User: The target is a PARP-type domain-containing protein from Ktedonobacterales: MSTQCEWCGALLPGESSCQAIHEDLLNFEALNSIPHSIHFLHVTCFLIQHNRYSAEGLAWARSMLATNLKEGMTEEEHFRSLRTSEKTTSSSKRTWNFYRGADEAPLPKIVWTRTIVTIYPHIHDPRMYNEHVRQWSRSTLQDMIEQKVGVAYVED

The starting nanobody, numbered sequentially like the target, is: DVQLQESGGGSVQAGGSLTLSCTASGLFLRFNSLGWYRQAPGKERELIATISFDGSTAYKDSVQGRFIITRDNTGDNTKSTVTLQMNRLKPEDTAVYYCNTFFDFGSPGTWGQGTRVTVSS

Predicted starting complex, target first:
């Protein structure tokens, strides 16, 4: 019997959970020297699809997905994007929180085209893993754009 | 440059506890993820615990429930302390323990000297 994740809607086999799958992916990444850009996309999508961000954090996360999904992006460019983000989002510069507080409204209802369960079959092959994390991230961003989620962040 | 320094090892009787520390600097520590490895004599280094930048943890089965990885990012974003609380230690936990970041930051981490843990029966 499968269960459905209350946050992302994924159909989960047996008694597994999205958190448990997330942790298995983390182990795979650490053991296989997966690039940080891929790790960043994985965690960001997980947090987006599981209602972990504040409204401002969600807008930030959407902007970071868009930046880090550009074709041909190198690890150095990925790190540069993080350094640039840190200059404007560090705790000394930021007046908002990344994560949703107890008094914030839940995210708008979203139907996600791909969820973390689509990644799990690929934890035996780093190249396939990386490609499927990118696919998950692209579909997450597209779903957010189409459903007008994460639009509060103002870009320069 | 990433700089990683392990400490806290020592000798302890079976059933005892130790706390290992890793100080990591030179990274965007808000967005990095770290892990603990160990290497027993004559064996390959093995990953035993990870902590992701979102705070999620993962453990090898042999240490699950006995070891607790935590991190403290309350300081400046360029420095972090990651700890490994090791409880109910067994002789088979005897090893040199290392911390590292395993993600390619453009300059892969270099293994340090580690910190030795010896558990006597």
């Amino acid at each position: 019997m499968s269960t459905q994740c209350e946050w992302c809607g994924a159909l989960l086999p047996g008694e597994s959970s999205c958190q448990a799958i997330h942790e298995d992916l983390l182990n795979f990444e650490a053991l296989n020297s997966i690039p940080h850009s891929i790790h960043f996309l994985h965690v960001t999508c997980f947090l987006i699809q599981h209602n972990r961000y504040s409204a401002e954090g969600l807008a930030w996360a959407r902007s970071m997905l868009a930046t880090n999904l550009k074709e041909g992006m190198t690890e150095e460019e990925h790190f540069r994007s993080l350094r640039t983000s840190e200059k404007t989002t560090s705790s000394s510069k930021r007046t908002w929180n990344f994560y949703r507080g107890a008094d914030e409204a839940p995210l708008p209802k979203i139907v996600w085209t791909r969820t973390i369960v689509t990644i799990y079959p690929h934890i035996h092959d780093p190249r396939m893993y990386n490609e499927h994390v990118r696919q998950w991230s692209r579909s997450t961003l597209q779903d957010m754009i189409e459903q007008k989620v994460g639009v509060a962040y103002v870009e320069d | 440059d990433v700089q990683l320094q392990e400490s806290g090892g020592g000798s302890v009787q079976a059933g005892g506890s130790l706390t290992l520390s890793c100080t990591a600097s030179g990274l965007f520590l808000r967005f990095n993820s770290l892990g603990w490895y160990r290497q027993a004599p004559g064996k390959e280094r093995e990953l035993i615990a990870t902590i992701s930048f979102d705070g999620s943890t993962a453990y090898k089965d042999s240490v699950q429930g006995r070891f607790i990885i935590t991190r403290d990012n309350t300081g400046d974003n360029t420095k972090s302390t990651v700890t490994l609380q090791m409880n109910r230690l067994k002789p088979e936990d005897t090893a040199v323990y290392y911390c590292n970041t395993f993600f390619d930051f453009g300059s892969p981490g270099t293994w340090g000297q580690g910190t030795r843990v010896t558990v006597s029966s």

Model: All structures and outcomes here are computed, and none of these binders has been made or assayed.

User: What happens with phenylalanine 105 to isoleucine plus glycine 106 to proline, in the binder's CDR3?

Model: Phe105 rests against target Phe79, while Gly106 has no lasting contact. The design ranks far worse, so the starting nanobody remains the parent sequence. No reliable binding arrangement emerges. Losing the ring or stiffening the loop could be responsible.

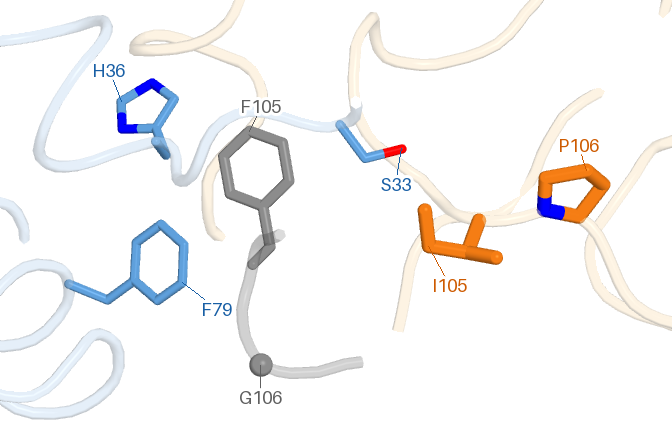
Phenylalanine 105 to isoleucine and glycine 106 to proline, overlaid on the parent pose, with old side chains gray, new ones orange and target Ser33, His36 and Phe79 blue. Here and below, any dashes link polar atoms that lie close in one sampled model; the description keeps to bonds found in a majority of the models.

User: And phenylalanine 28 to leucine, in CDR1?

Model: Phe28 lies against target Leu82 and Arg83. The replacement is predicted to boost binding, and this design becomes the parent sequence. Leu28 keeps both contacts, suggesting that a smaller, branched hydrophobic group fits this helix more comfortably.

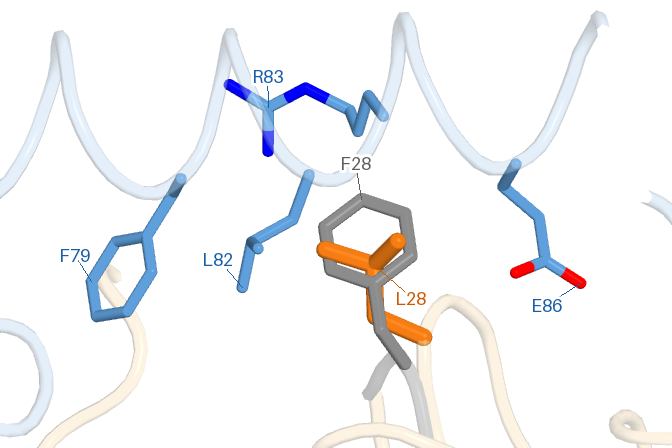
Phenylalanine 28 to leucine, beside target Phe79, Leu82, Arg83 and Glu86.

User: What about serine 52 to glycine in CDR2, with glycine 106 to glutamine?

Model: Ser52 meets target Leu26, and Gly106 now grazes target Phe79. This pair ranks far worse and is dropped. The nanobody cannot be placed with confidence, and either replacement could be the cause.

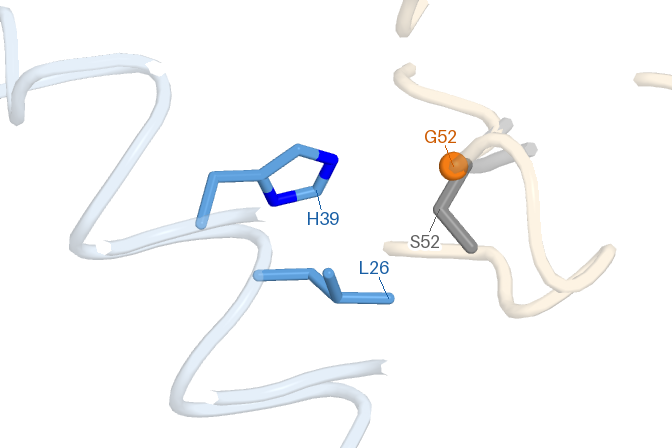
Serine 52 to glycine, overlaid on the parent pose near target Leu26 and His39.

User: How does serine 56 to aspartate fare?

Model: In CDR2, Ser56 hydrogen-bonds to target Gln19 and His22. Aspartate is predicted to diminish binding sharply, so serine stays. The modelled complex is unreliable, but a charged carboxylate may be a poor substitute for a hydroxyl that can donate hydrogen bonds.

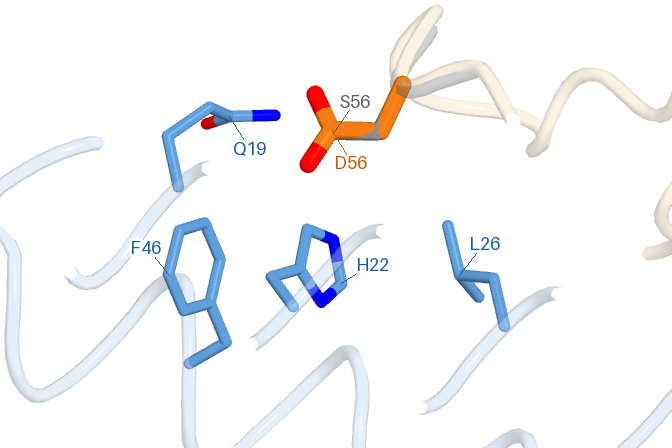
Serine 56 to aspartate, overlaid on the parent pose near target Gln19 and His22.

User: And alanine 58 to lysine?

Model: Ala58, also in CDR2, sits against target Asn27. The design ranks far worse than the parent sequence and is set aside. It has no dependable pose, perhaps because a long, charged side chain fits badly so close to the target helix.

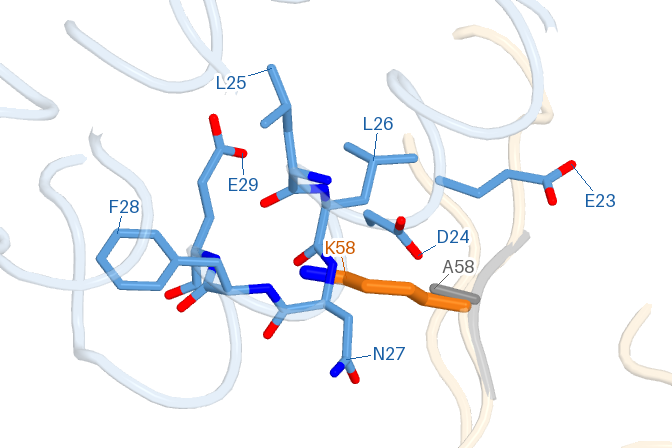
Alanine 58 to lysine, overlaid on the parent pose along target Glu23 through Glu29.

User: What does leucine 28 to tryptophan do?

Model: Leu28 touches target Leu82 and Arg83. Tryptophan is predicted to diminish binding greatly, so leucine stays. Trp28 contacts target Phe79 and Leu82, but the pose shifts, and binder Arg30 loses its salt bridge to target Glu86 and hydrogen bond to Thr89. The bulky ring seems to push CDR1 out of position.

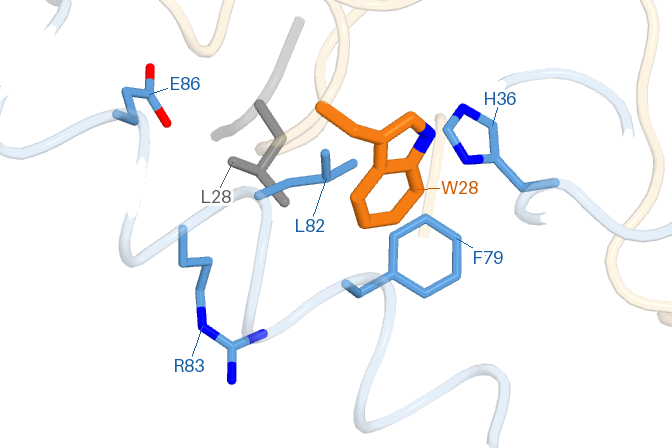
Leucine 28 to tryptophan, near target Phe79, Leu82, Arg83 and Glu86.

User: What about serine 52 to glycine alone?

Model: Ser52 leans on target Leu26. Even alone, this replacement ranks far worse and is discarded. Gly52 holds no consistent contact, so serine probably fills a small space or steadies a loop that glycine loosens.

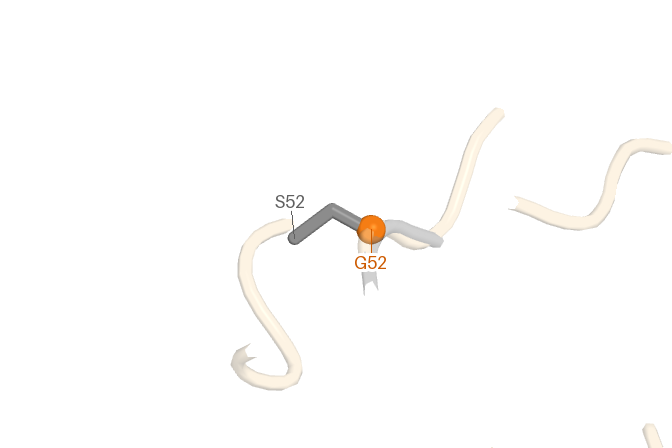
Serine 52 to glycine, with the parent binder overlaid on the new pose.

User: And phenylalanine 31 to leucine with tyrosine 59 to histidine?

Model: Phe31 in CDR1 nestles among target Phe40, Trp60 and Leu82, with a backbone hydrogen bond to His36. Tyr59 in CDR2 skims target Asn27. The design ranks worse, and neither replacement is kept. Leu31 retains those contacts except Phe40, His59 has no stable partner, and binder Leu28 gains target Glu86. Leucine may underfill the hydrophobic patch, though His59 could also contribute.

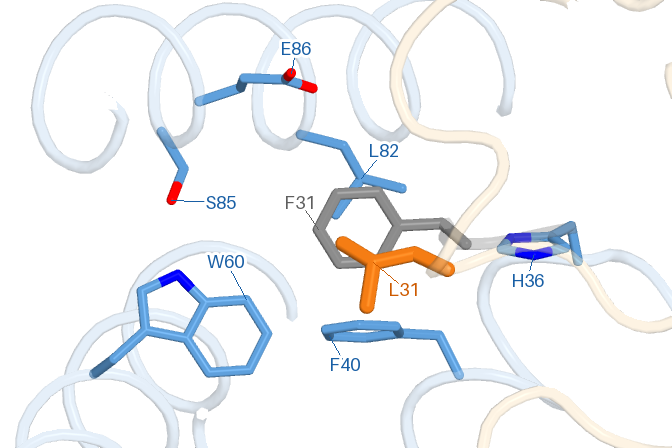
Phenylalanine 31 to leucine, among target His36, Phe40, Trp60 and Leu82.

User: How about serine 52 to asparagine with aspartate 104 to leucine?

Model: Ser52 contacts target Leu26, while Asp104 in CDR3 has no regular partner. Together the replacements are predicted to diminish binding, so the parent sequence stands. Asn52 hydrogen-bonds to target His22 in a shifted pose. Framework contacts rearrange and binder Phe53 gains target Leu47, but binder Ser33 loses its hold on target His39. That exchange may be unfavorable, though neither replacement is isolated.

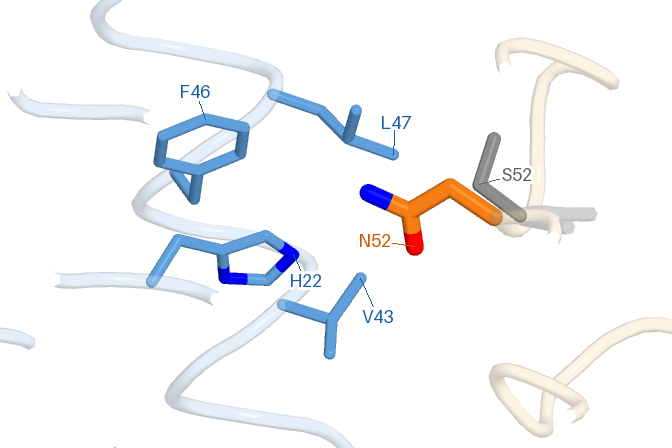
Serine 52 to asparagine near target His22, Val43, Phe46 and Leu47, with the parent binder overlaid on the new pose.

User: What of serine 33 to aspartate with alanine 58 to lysine?

Model: Ser33 in CDR1 hydrogen-bonds to target His39, and Ala58 touches target Asn27. Ranking far worse, this design is dropped too. No trustworthy pose emerges. Lys58 does the same alone, so the effect of Asp33 is unclear.

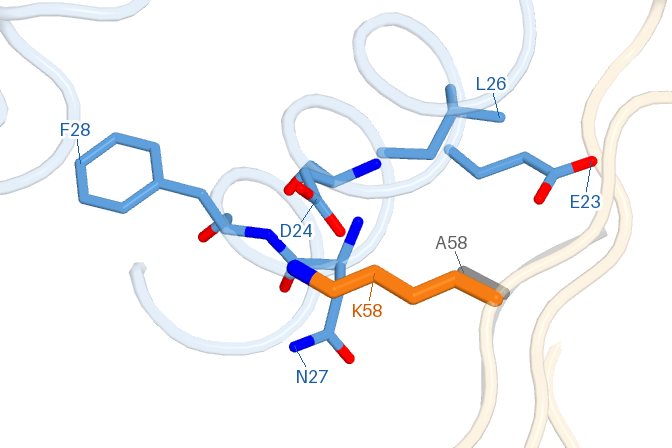
Alanine 58 to lysine, overlaid on the parent pose near target Glu23, Leu26 and Asn27.

User: And leucine 28 to tyrosine with threonine 57 to tryptophan?

Model: Leu28 meets target Leu82 and Arg83, while Thr57 in CDR2 brushes target Glu23. The pair is predicted to diminish binding strongly and is not kept. Its placement is uncertain. A preference for leucine over rings at position 28 would fit, but the bulk of Trp57 may matter too.

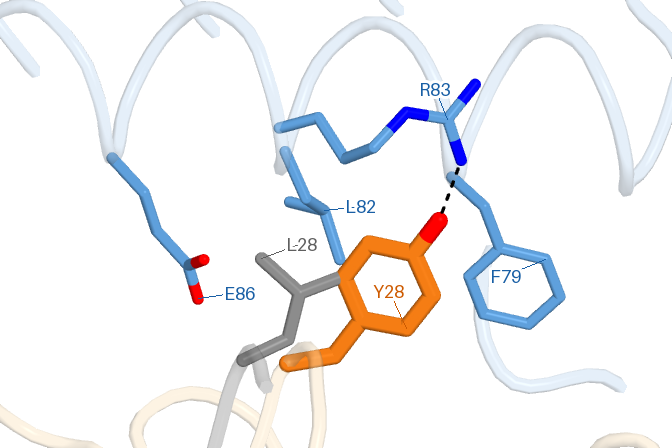
Leucine 28 to tyrosine, near target Phe79, Leu82, Arg83 and Glu86.

User: What about asparagine 32 to serine with alanine 58 to valine?

Model: Asn32 in CDR1 has no persistent contact, and Ala58 adjoins target Asn27. This design ranks better and becomes the parent sequence. Ser32 lightly meets target His36, and Val58 reaches target Glu23 as well as Asn27, although binder Leu47 loses target Ala30. Compact valine plausibly covers more helix without crowding it, but the credit cannot be divided between the replacements.

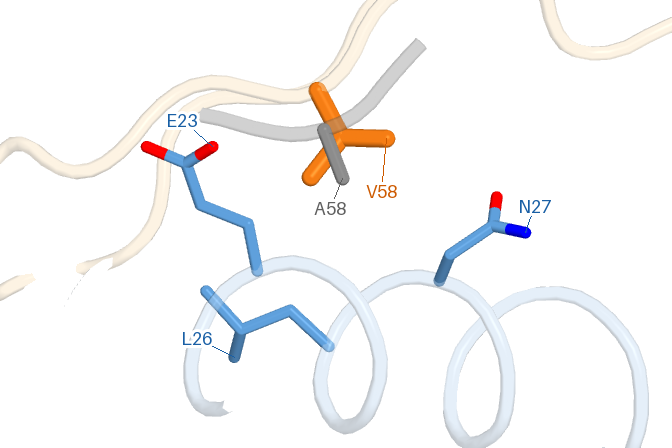
Alanine 58 to valine, beside target Glu23, Leu26 and Asn27.

User: And arginine 30 to serine with serine 52 to threonine?

Model: Arg30 in CDR1 forms a salt bridge with target Glu86, hydrogen-bonds to Thr89 and lies against Phe98, despite the target's like-charged Arg94 nearby. Ser52 touches target Leu26. The design ranks far worse and is discarded. Ser30 only grazes Glu86. Thr52 keeps Leu26, but binder Phe53 loses target His39, which binder Phe102 picks up, and binder Asp54 loses target His22 and Val43. Removing arginine's network is probably costly, and threonine may also disturb CDR2.

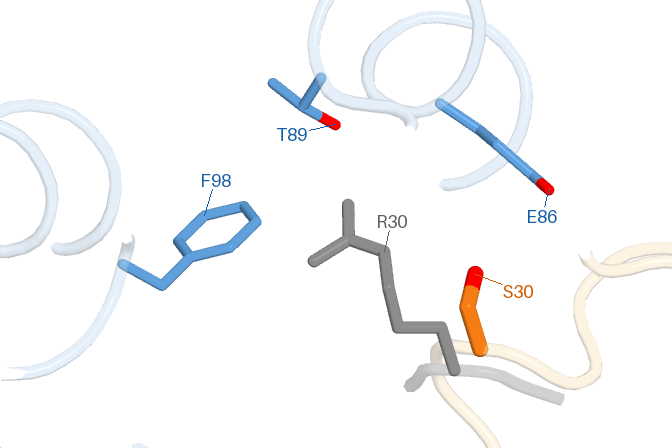
Arginine 30 to serine, near target Glu86, Thr89 and Phe98.

User: How does leucine 29 to serine fare with serine 52 to threonine?

Model: Leu29 in CDR1 makes no sustained target contact, whereas Ser52 meets target Leu26. The combination is predicted to diminish binding greatly, leaving the parent sequence unchanged. Without a credible pose, the contacts cannot say which replacement matters.

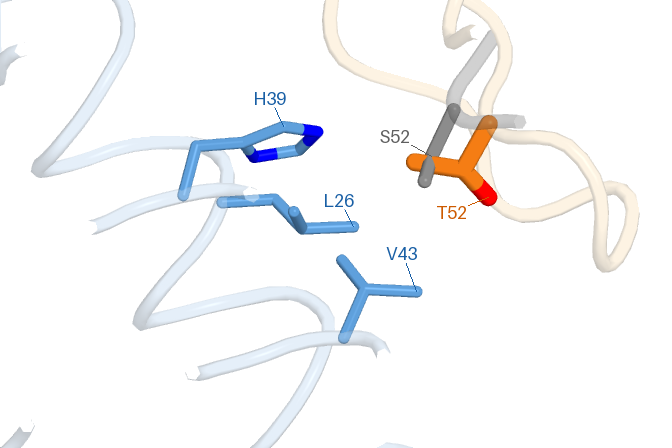
Serine 52 to threonine, near target Leu26, His39 and Val43.

User: And leucine 29 to serine alone?

Model: Leu29 has no fixed partner on the target. The design ranks far worse, so leucine stays. Ser29 has no partner either, but target His39 trades binder Phe53 for Phe102, and binder Phe105 loses target His36. Direct contacts at position 29 do not explain the result; leucine may support the loop's shape from within.

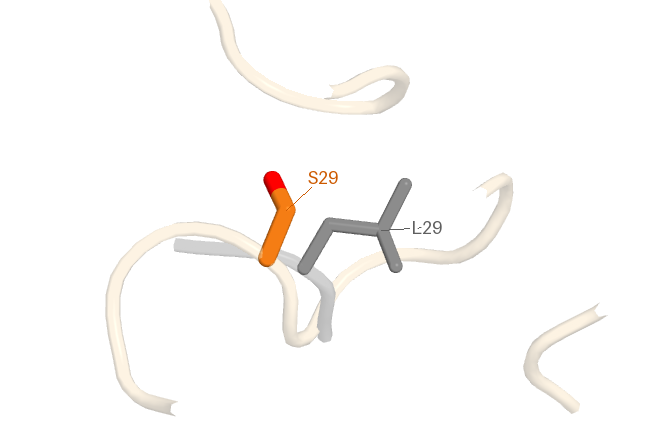
Leucine 29 to serine, in close-up.

User: What does phenylalanine 103 to glycine do?

Model: Phe103 in CDR3 presses against target Glu29, His36 and His39. Glycine is predicted to diminish binding and is not kept. Gly103 merely skims target Ile34, Pro35 and His36. Binder Phe102 gains target His39, apparently too little to make up for the missing ring.

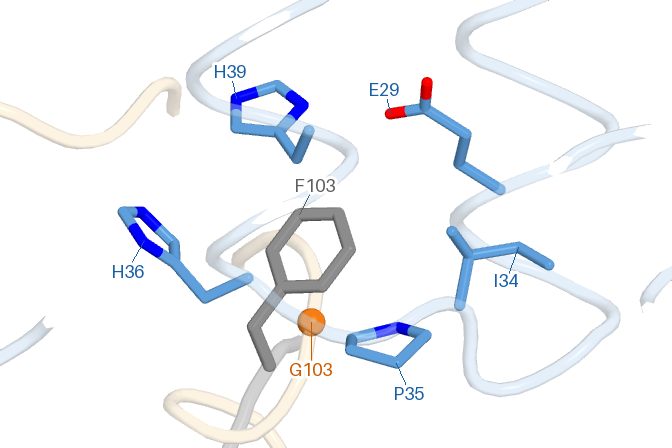
Phenylalanine 103 to glycine, near target Glu29, Ile34, Pro35, His36 and His39.

User: Which design ranks best overall?

Model: The one carrying phenylalanine 28 to leucine, asparagine 32 to serine and alanine 58 to valine: DVQLQESGGGSVQAGGSLTLSCTASGLLLRFSSLGWYRQAPGKERELIATISFDGSTVYKDSVQGRFIITRDNTGDNTKSTVTLQMNRLKPEDTAVYYCNTFFDFGSPGTWGQGTRVTVSS

It ranks far better than the starting nanobody, and its interface is predicted with moderate confidence.

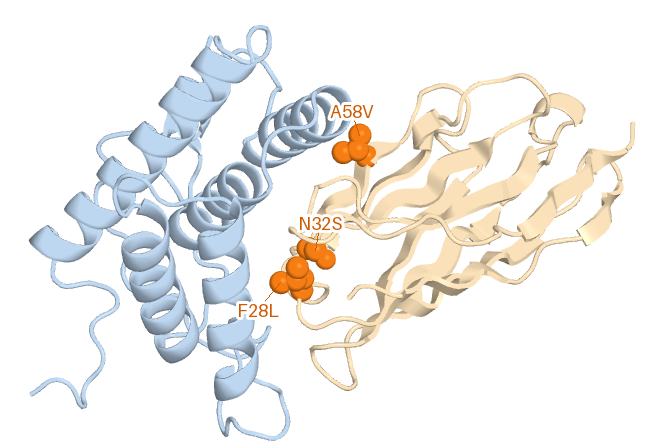
The whole final complex, with the target pale blue, the binder pale orange and side chains that differ from the start as orange spheres.

User: What does this target want from a binder?

Model: In CDR1, the predictions favor a medium-sized hydrophobic Leu28 against target Phe79, Leu82 and Arg83, and Leu29 as a likely internal support. Paired replacements also point to a positive Arg30 facing target Glu86 and an aromatic Phe31 against target Phe40, Trp60 and Leu82.

In CDR2, they favor small side chains: Ser52 by target Leu26, a Ser56 hydroxyl for target Gln19 and His22, and compact Val58 by target Glu23 and Asn27, though valine appears only alongside Ser32. The best model also keeps binder Phe53 against target His39, Phe40 and Val43, and hydrogen bonds from binder Ser33, Asp54 and Asn77 to target His39, His22 and Glu86, respectively. In CDR3, rings near target His36 are favored at position 103 and, less certainly, 105.

The predictions argue against tryptophan at binder position 28, serine at 29, glycine at 52 or 103, aspartate at 56 and lysine at 58.